# Shaping a minibinder against a bacterial cupin

The target is a cupin from the bacterial family Intrasporangiaceae, and its sequence here may be one domain of a larger protein. The binding site spans several strands and their neighboring loops, mixing hydrophobic and polar surface.

Target sequence: MTEQTNHANHADHQDRADRADRADHPADHETVDLVAAGASLLEAARSQANGHASTLVVGGTAQRAVLMALTAGSALGEHDSPPAATFQVVTGSARLYAVDGPSWTVRTGEVVAIPSARHGVEALEDCVILLTVALA

Starting minibinder, 81 residues long: MSLEEIKKALRNPEERERLLRELLQAKMEGKPFSAEVGDLHDFLVFMVPVPQSAFRKPKSEEEIERTYRIMDREVREYLRQ

The two are predicted to dock like this:
């Protein structure tokens, strides 16, 4: 069994222990305006070479909520799927597709489960998506 | 970068250190990510259980060093599985 602490400092274990001891840390429970945060993230995506930008809006080691903005026509290449995830569009529209499989056009206000197969995303217009991800 | 190119780069200790430090430096300076660094950032955000605090903007070189060690450890653990 691989030990979580390697030969480096215990900082990683201490961070996890501190997080566990402070599971209700106020900064971890601040509300996020997804529309406003998404608009700012879309501006960042426009300045980035790959046309997309992302940020954690709800973090954790068992689950996450990730906000991502993509400029029209940009794409995320094929990705391994986490154990479980949802794909929700906050602004605009995007196409989610399974490699060699079906695709879904997902629009503002819609959500779909991310397939267990490798998948990708194409922005049909400037868009902001919220991904909820189970890591464990 | 493709997923396989990201994983290959992260398996090489020298490349992993360079990429992680480049990411953290760009965050501290508030500079846009290169395509390579942006793809790495997305990979870390989606796939690697790095604590949320590690994605905050570093305020000093000391914070970069501490965050690098956290990210390095979590990436190595992820790749072992």
């Amino acid at each position: 069994m691989t030990e979580q602490t390697n030969h480096a400092n215990h900082a990683d274990h201490q961070d996890r222990a501190d997080r566990a001891d402070r599971a209700d840390h106020p900064a971890d429970h601040e509300t996020v305006d997804l529309v406003a945060a998404g608009a700012s993230l879309l501006e960042a995506a426009r300045s980035q070479a790959n046309g997309h930008a992302s940020t954690l809006v709800v973090g954790g080691t068992a689950q996450r909520a990730v906000l991502m903005a993509l400029t029209a026509g940009s794409a995320l290449g094929e990705h391994d799927s986490p154990p479980a995830a949802t794909f929700q569009v906050v602004t605009g529209s995007a196409r989610l597709y399974a490699v060699d499989g079906p695709s879904w056009t997902v629009r503002t206000g819609e959500v779909v489960a991310i397939p267990s197969a490798r998948h990708g995303v194409e922005a049909l217009e400037d868009c902001v998506i919220l991904l909820t991800v189970a890591l464990a | 970068m493709s997923l396989e190119e990201i994983k290959k780069a992260l398996r090489n200790p020298e490349e992993r250190e360079r990429l992680l430090r480049e990411l953290l430096q760009a965050k501290m300076e508030g500079k846009p990510f290169s395509a390579e660094v942006g793809d790495l950032h997305d990979f870390l955000v989606f796939m690697v259980p790095v604590p949320q605090s590690a994605f905050r903007k570093p305020k000093s070189e000391e914070e970069i060093e501490r965050t690098y060690r956290i990210m390095d450890r979590e990436v190595r653990e992820y790749l072992r599985q």

The binder's third helix and the following loop lie against target Leu56, Arg64, Val66, Met68 and Leu131. Its first helix meets target His79 and Asp80, and another loop reaches target Gln48. Below, target residues are always labeled as such, and all others belong to the binder.

However plausible, these structures and binding effects are predictions, not measurements. Each mutant is compared with the parent sequence, meaning the best design so far.

## The third helix and its flanking loops

The first mutant pairs p.Ala35Ile with p.Gln52Thr. Ala35, in the third helix, only grazes target Ala49 and Asn50. Loop residue Gln52 rests against target Leu56 and Gly59, hydrogen bonding to the latter's backbone. Here's what the pair does to this binder: it lowers predicted affinity. The mutant cannot be placed reliably on the target, so contacts offer no explanation.

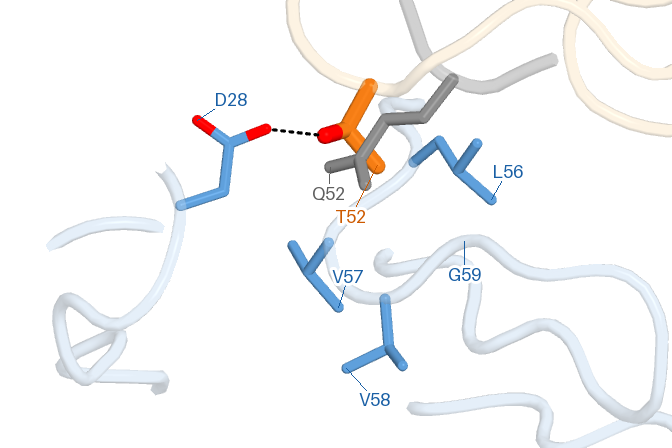
Close-up of p.Gln52Thr, with the old side chain gray, the new one orange and target residues, including Asp28, Leu56 and Gly59, blue. Each close-up shows one of several predicted models, with close polar atoms joined by dashes; the text follows the consensus of the predictions, so the two can differ.

The next mutant combines p.Phe46Ile with p.Gln52Arg, replacing the same glutamine and a helical phenylalanine that lies on target Val66, Met68 and Leu131. When these enter the parent sequence, predicted binding improves greatly. Ile46 still meets target Val66 and Leu131. Arg52 extends its packing to target His25, Ala27 and Val57, forms a salt bridge with target Asp28, and hydrogen bonds to the backbone of target Leu56 and Val57. Arginine's reach and positive charge probably suit this spot, although the substitutions' contributions cannot be separated. Both are carried forward.

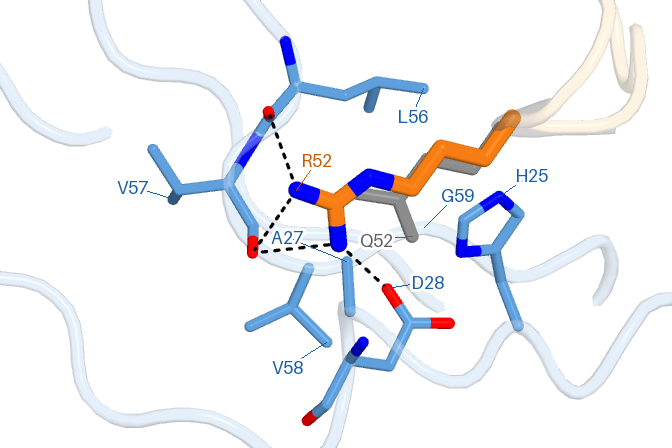
The p.Gln52Arg substitution with target His25, Ala27, Asp28, Leu56 and Val57.

In the third helix, p.Met47Trp replaces a methionine that leans on target Pro82. This mutant's predicted grip on the target loosens. Tryptophan touches the same proline and gains no partner, so its rigid bulk may be harder to accommodate than flexible methionine. Met47 stays.

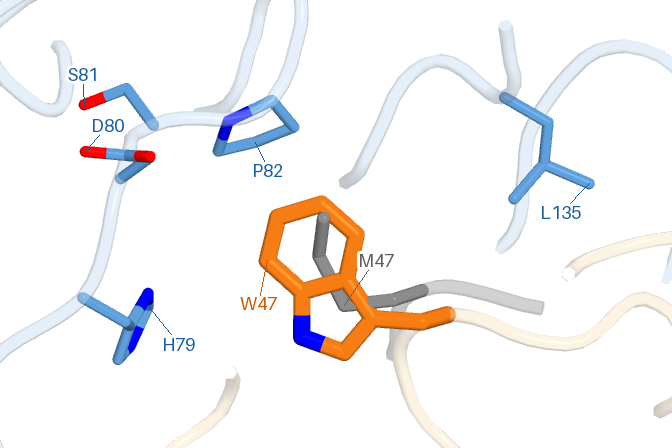
The p.Met47Trp substitution with target Asp80, Ser81 and Pro82.

Next come p.Asp42Gly and p.Arg52Glu. Helical Asp42 hydrogen bonds to target His52 and Ser54 and touches target Met68, while Arg52 pairs with target Asp28. Together, the substitutions sharply lower computed affinity. Gly42 merely brushes target Ser54, and Glu52 puts a negative charge beside target Asp28. Repulsion, lost hydrogen bonds and glycine's tendency to destabilize helices could all contribute.

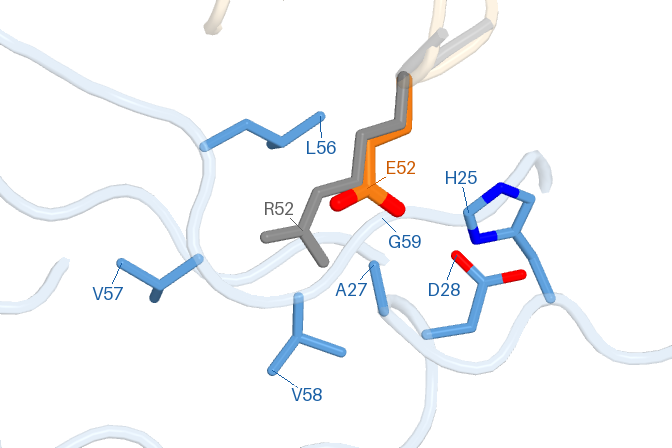
The p.Arg52Glu substitution with target Asp28, Leu56 and Gly59.

Another mutant carries p.Phe33Gln and p.Gly38Glu. Phe33, in the loop before the third helix, packs against target Gln48 and makes backbone hydrogen bonds to target Gln48 and Ala49. Helical Gly38 scarcely reaches target Asn50. With both substitutions in the parent sequence, predicted binding declines steeply. No dependable bound arrangement emerges, leaving the cause unresolved.

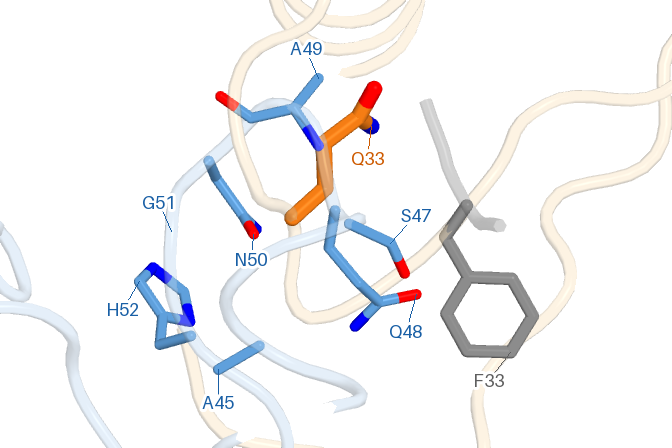
The p.Phe33Gln mutant laid onto the parent's pose, with target Gln48, Ala49 and Asn50.

In the loop after the helix, p.Pro51Asn and p.Arg52Trp replace a proline resting on target Asp21 and the arginine paired with target Asp28. The modeled grip loosens. Asn51 keeps the contact and adds a hydrogen bond to the backbone of target Asp21. Trp52 lies against target Asp28, Leu56 and Gly59, but this packing may be a poor exchange for arginine's salt bridge and hydrogen bonds.

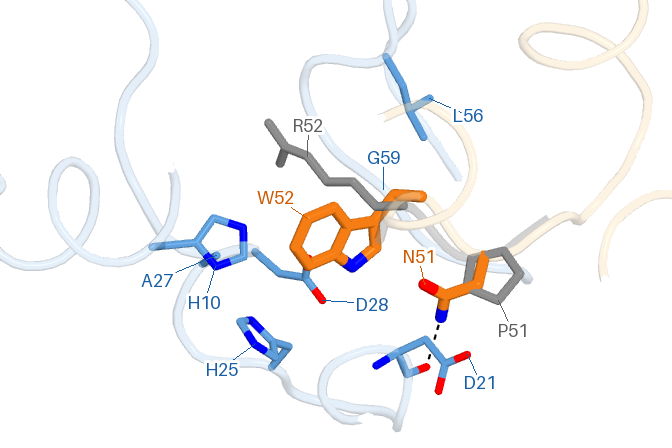
The p.Arg52Trp and p.Pro51Asn substitutions with target Asp21, Asp28, Leu56 and Gly59.

On its own, p.Phe33Gly removes the ring that sits against target Gln48. Here's what that does to the binder: it lowers expected affinity. Gly33 only skims target Gln48 and Ala49, the backbone hydrogen bonds disappear, and Pro32 leaves target Ser47. Phenylalanine probably helps hold this loop in place, whereas glycine lets it wander.

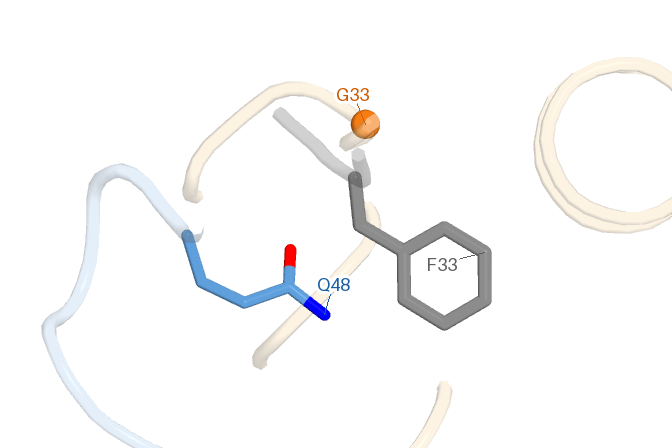
The p.Phe33Gly substitution with target Gln48.

## Along the target's strands

The substitution p.Val45Met changes a third-helix valine that contacts target Leu56 and Val66 and hydrogen bonds through its backbone to target Arg64. When it is introduced into the parent sequence, predicted binding improves. Met45 preserves these contacts and also reaches target Thr55. Elsewhere, Asp42 and Leu44 gain hydrogen bonds, while some peripheral packing is lost. A longer, flexible hydrophobic side chain plausibly covers the strands better, and methionine also suits helices better than valine. Met45 is carried forward.

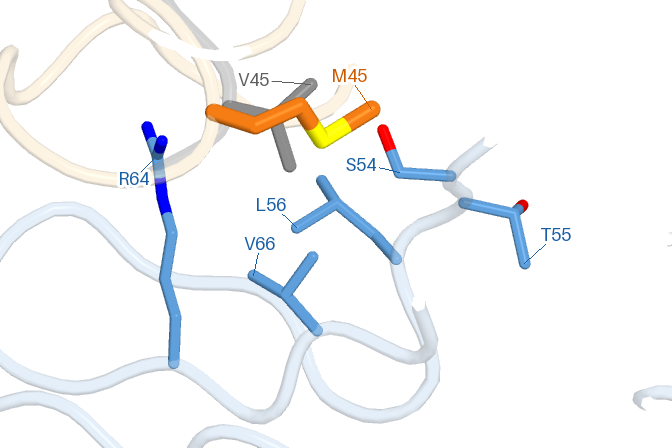
The p.Val45Met substitution with target Thr55, Leu56, Arg64 and Val66.

In the adjoining loop, p.Val50Tyr replaces a valine whose backbone also bonds to target Arg64. The mutant's computed grip loosens. That bond survives, but Asp42 loses its hydrogen bond to target Asn50, and Arg52 its bond to the backbone of target Val57. The larger ring may unsettle the surrounding interface.

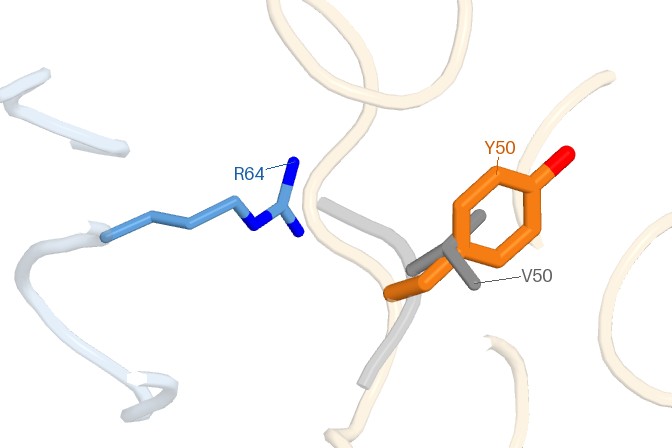
The p.Val50Tyr substitution with target Arg64, the old binder laid onto the new pose.

## The first helix and the loop beside target Arg64

The following mutant joins p.Lys7Tyr with p.Pro51Ile. Lys7, in the first helix, forms a salt bridge with target Asp80, while Pro51 now lightly brushes target Thr61 and Arg64. The effect on this binder is a large drop in predicted affinity. Neither new residue keeps a stable target contact, and the binder shifts position. Losing the charge pair, proline's rigidity or both could be responsible.

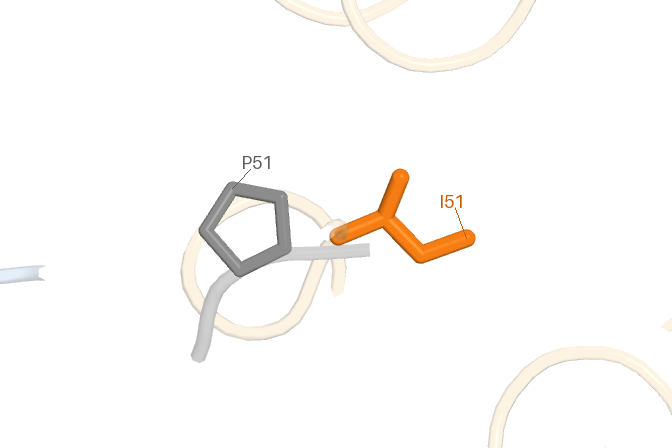
The p.Pro51Ile substitution, with the old binder laid onto the new pose.

Both p.Leu3Phe and p.Glu4Asp fall in the first helix. Leu3 touches target Leu76 and His79, and Glu4 packs and forms a salt bridge with target Arg118 while lying near the like-charged target Asp80. When the pair enters the parent sequence, modeled binding improves. Phe3 has the same partners as leucine, and Asp4 retains both the salt bridge and the acidic neighbor. The ring may fit more snugly, but the contacts do not clearly explain the gain or assign it to either substitution. Both are carried forward.

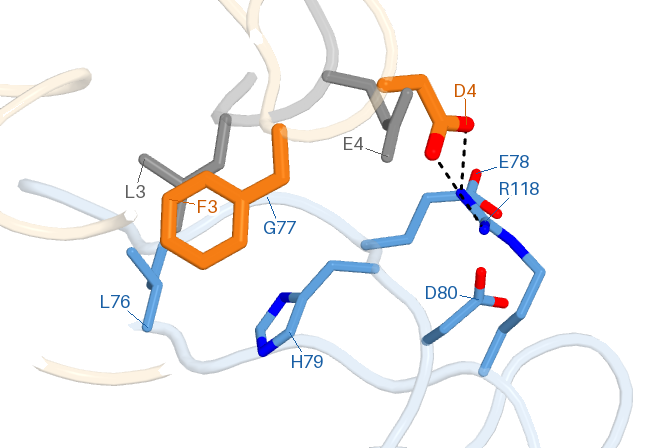
The p.Leu3Phe and p.Glu4Asp substitutions with target Leu76, His79, Asp80 and Arg118.

Back in the loop, p.Val48Trp accompanies p.Pro51Trp. The Val48 backbone bonds to target Arg64, and in this parent Pro51 rests on target Asp21. The predicted grip loosens markedly. Trp48 keeps the backbone bond, but Trp51 only grazes target Thr61, which Pro49 no longer packs against. The loop seems to gain little from such bulky rings and may distort to hold them.

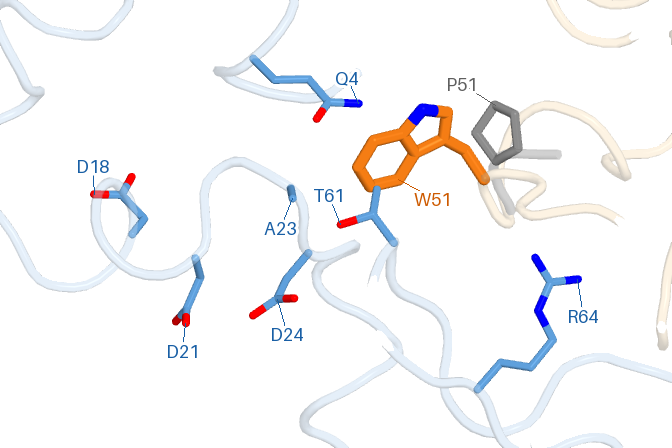
The p.Pro51Trp substitution with target Asp21, Thr61 and Arg64.

Now p.Val50Tyr is tried in the updated parent sequence, where the Val50 backbone still bonds to target Arg64. Here's what it does this time: it again lowers predicted affinity. The bond persists and Phe55 again gains contact with target Arg64, but the earlier hydrogen bond losses do not recur. Those losses therefore cannot explain both results, and tyrosine's cost remains unexplained.

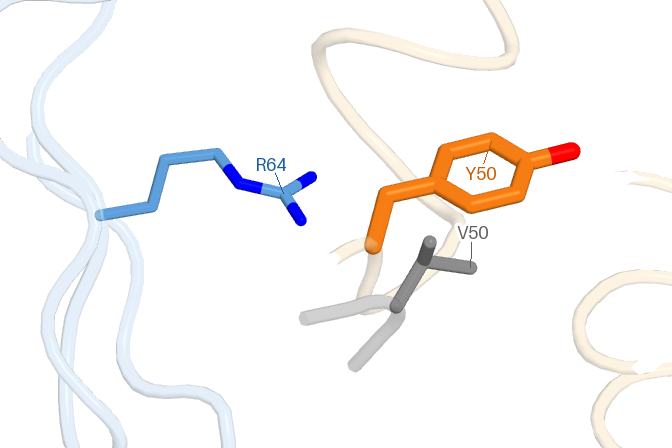
The p.Val50Tyr substitution beside target Arg64.

## The third helix's polar contacts and the outer loops

The next mutant has p.Asp42Ser and p.Arg66Gln. Asp42 now hydrogen bonds to target Asn50 and His52 and packs against target His52 and Met68. Arg66, in the fourth helix, has no lasting target contact. When the parent sequence receives both, computed binding declines. Ser42 retains only the bond to target His52, and Gln66 hardly reaches target Gln14. Serine may be too short to replace aspartate, although position 66 could also matter.

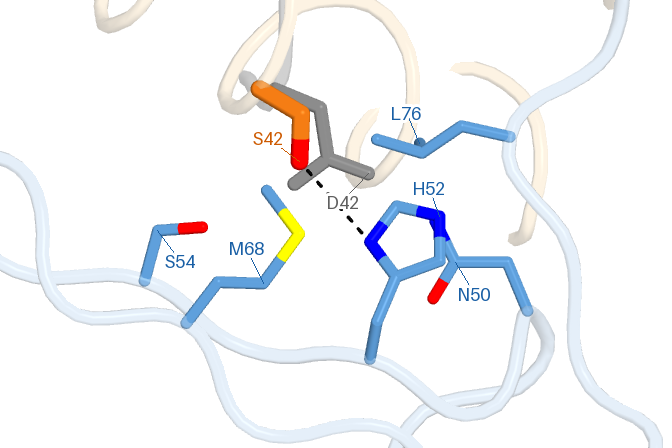
The p.Asp42Ser substitution with target Asn50, His52 and Met68.

The substitutions p.Arg56Tyr and p.Lys57Ser change loop residues that make no persistent target contact in this parent. The predicted grip neither tightens nor loosens appreciably. Tyr56 hydrogen bonds to target His25, while Ser57 remains unengaged. A peripheral hydrogen bond may add little because water competes for it. The parent sequence stays unchanged.

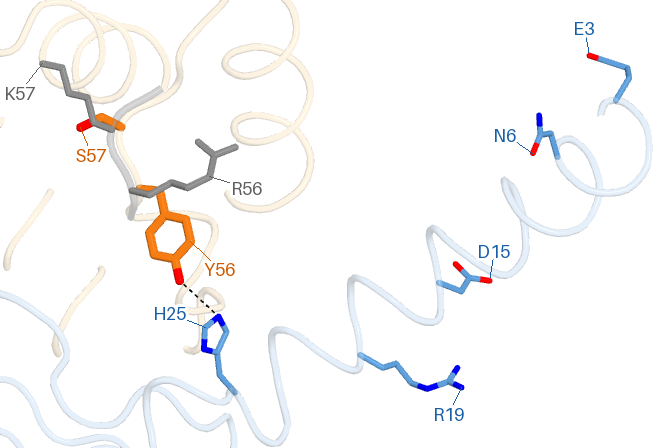
The p.Arg56Tyr and p.Lys57Ser substitutions with target Asp15, Arg19 and His25.

Another pair, p.Asp42Phe and p.Lys57Arg, replaces the aspartate bonded to target Asn50 and His52 along with the unengaged lysine. It greatly lowers this binder's predicted affinity. Phe42 settles against target Met68, Leu76 and Leu131, and Arg57 finds no steady partner. Aspartate's hydrogen bonds vanish, and Phe33 loses its packing on target Gln48 and its bond to target Ala49. New hydrophobic contact apparently cannot make up for the disrupted polar network.

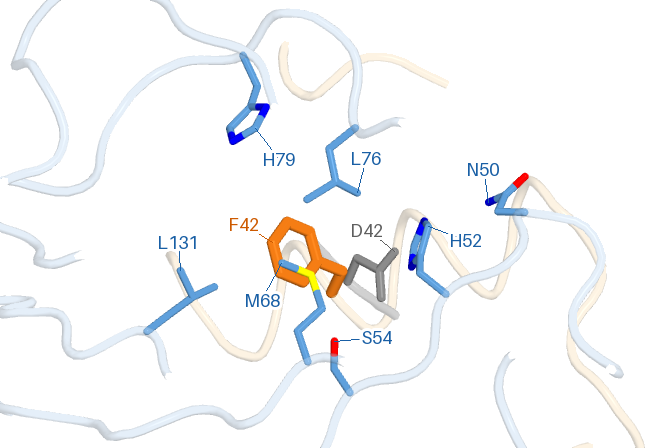
The p.Asp42Phe substitution with target Asn50, His52, Met68, Leu76 and Leu131.

On either side of the third helix, p.Phe33Ala removes the ring lying on target Gln48 and p.Pro49Glu replaces a proline touching target Thr61. When they are introduced, expected binding declines sharply. Ala33 keeps only its backbone bond to target Gln48, and Glu49 contacts target Leu135 instead. The result fits the earlier cost of removing Phe33, though losing proline's constraint may contribute too.

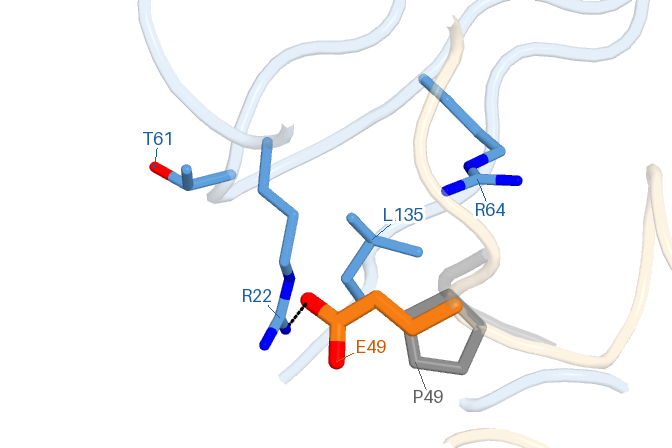
The p.Pro49Glu substitution with target Thr61, Arg64 and Leu135.

Alone, p.Val48Glu changes a loop valine whose backbone bonds to target Arg64. This mutant's modeled grip loosens. Glu48 lies against target Arg64 and Leu135, but loses the backbone bond and forms no salt bridge. An opposite charge nearby seems insufficient without suitable geometry, and Val48 stays.

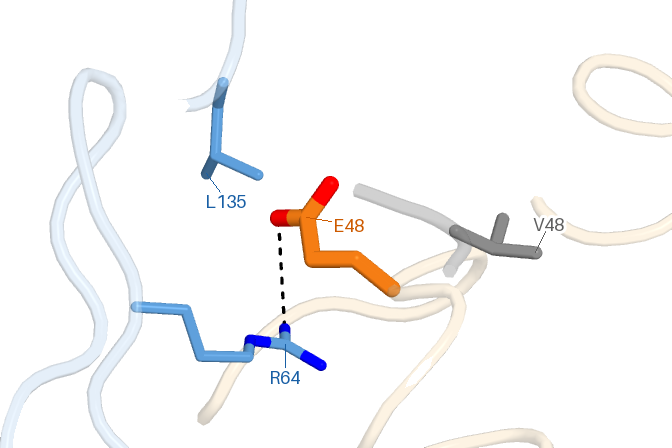
The p.Val48Glu substitution with target Arg64 and Leu135.

## The whole interface

The best design overall carries p.Leu3Phe, p.Glu4Asp, p.Val45Met, p.Phe46Ile and p.Gln52Arg. It is predicted to bind far better than the starting design, with a confidently modeled interface.

Final sequence: MSFDEIKKALRNPEERERLLRELLQAKMEGKPFSAEVGDLHDFLMIMVPVPRSAFRKPKSEEEIERTYRIMDREVREYLRQ

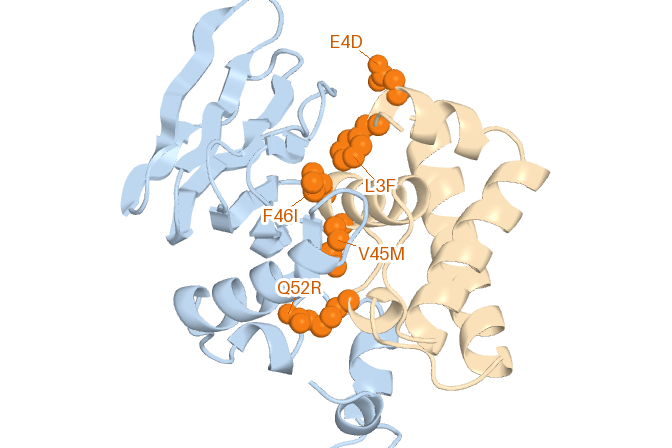
The whole final complex, with the target pale blue, the binder pale orange and side chains that differ from the start as orange spheres.

The predictions favor a hydrophobic center held between precise polar contacts. At the center, flexible Met45 covers target Thr55, Leu56 and Val66, while Ile46 meets target Met68 and Leu131. To one side, position 52 favors a long, positive arginine that reaches target Asp28 and the strand backbone. To the other, position 42 favors aspartate, bonded to target Asn50 and His52, and position 33 favors phenylalanine against target Gln48. In the first helix, aromatic Phe3 and acidic Asp4 face target Leu76, His79 and Arg118. The preferences at positions 3, 4, 42, 46 and 52 rest on paired substitutions, so each is less certain individually.

The predictions also favor keeping the compact valines and prolines at positions 48 to 51, where the backbone engages target Arg64. They argue against bulky aromatics in that stretch, glutamate at position 48 or 52, removing the ring at position 33, and trading the polar contacts of Asp42 or Arg52 for hydrophobic bulk.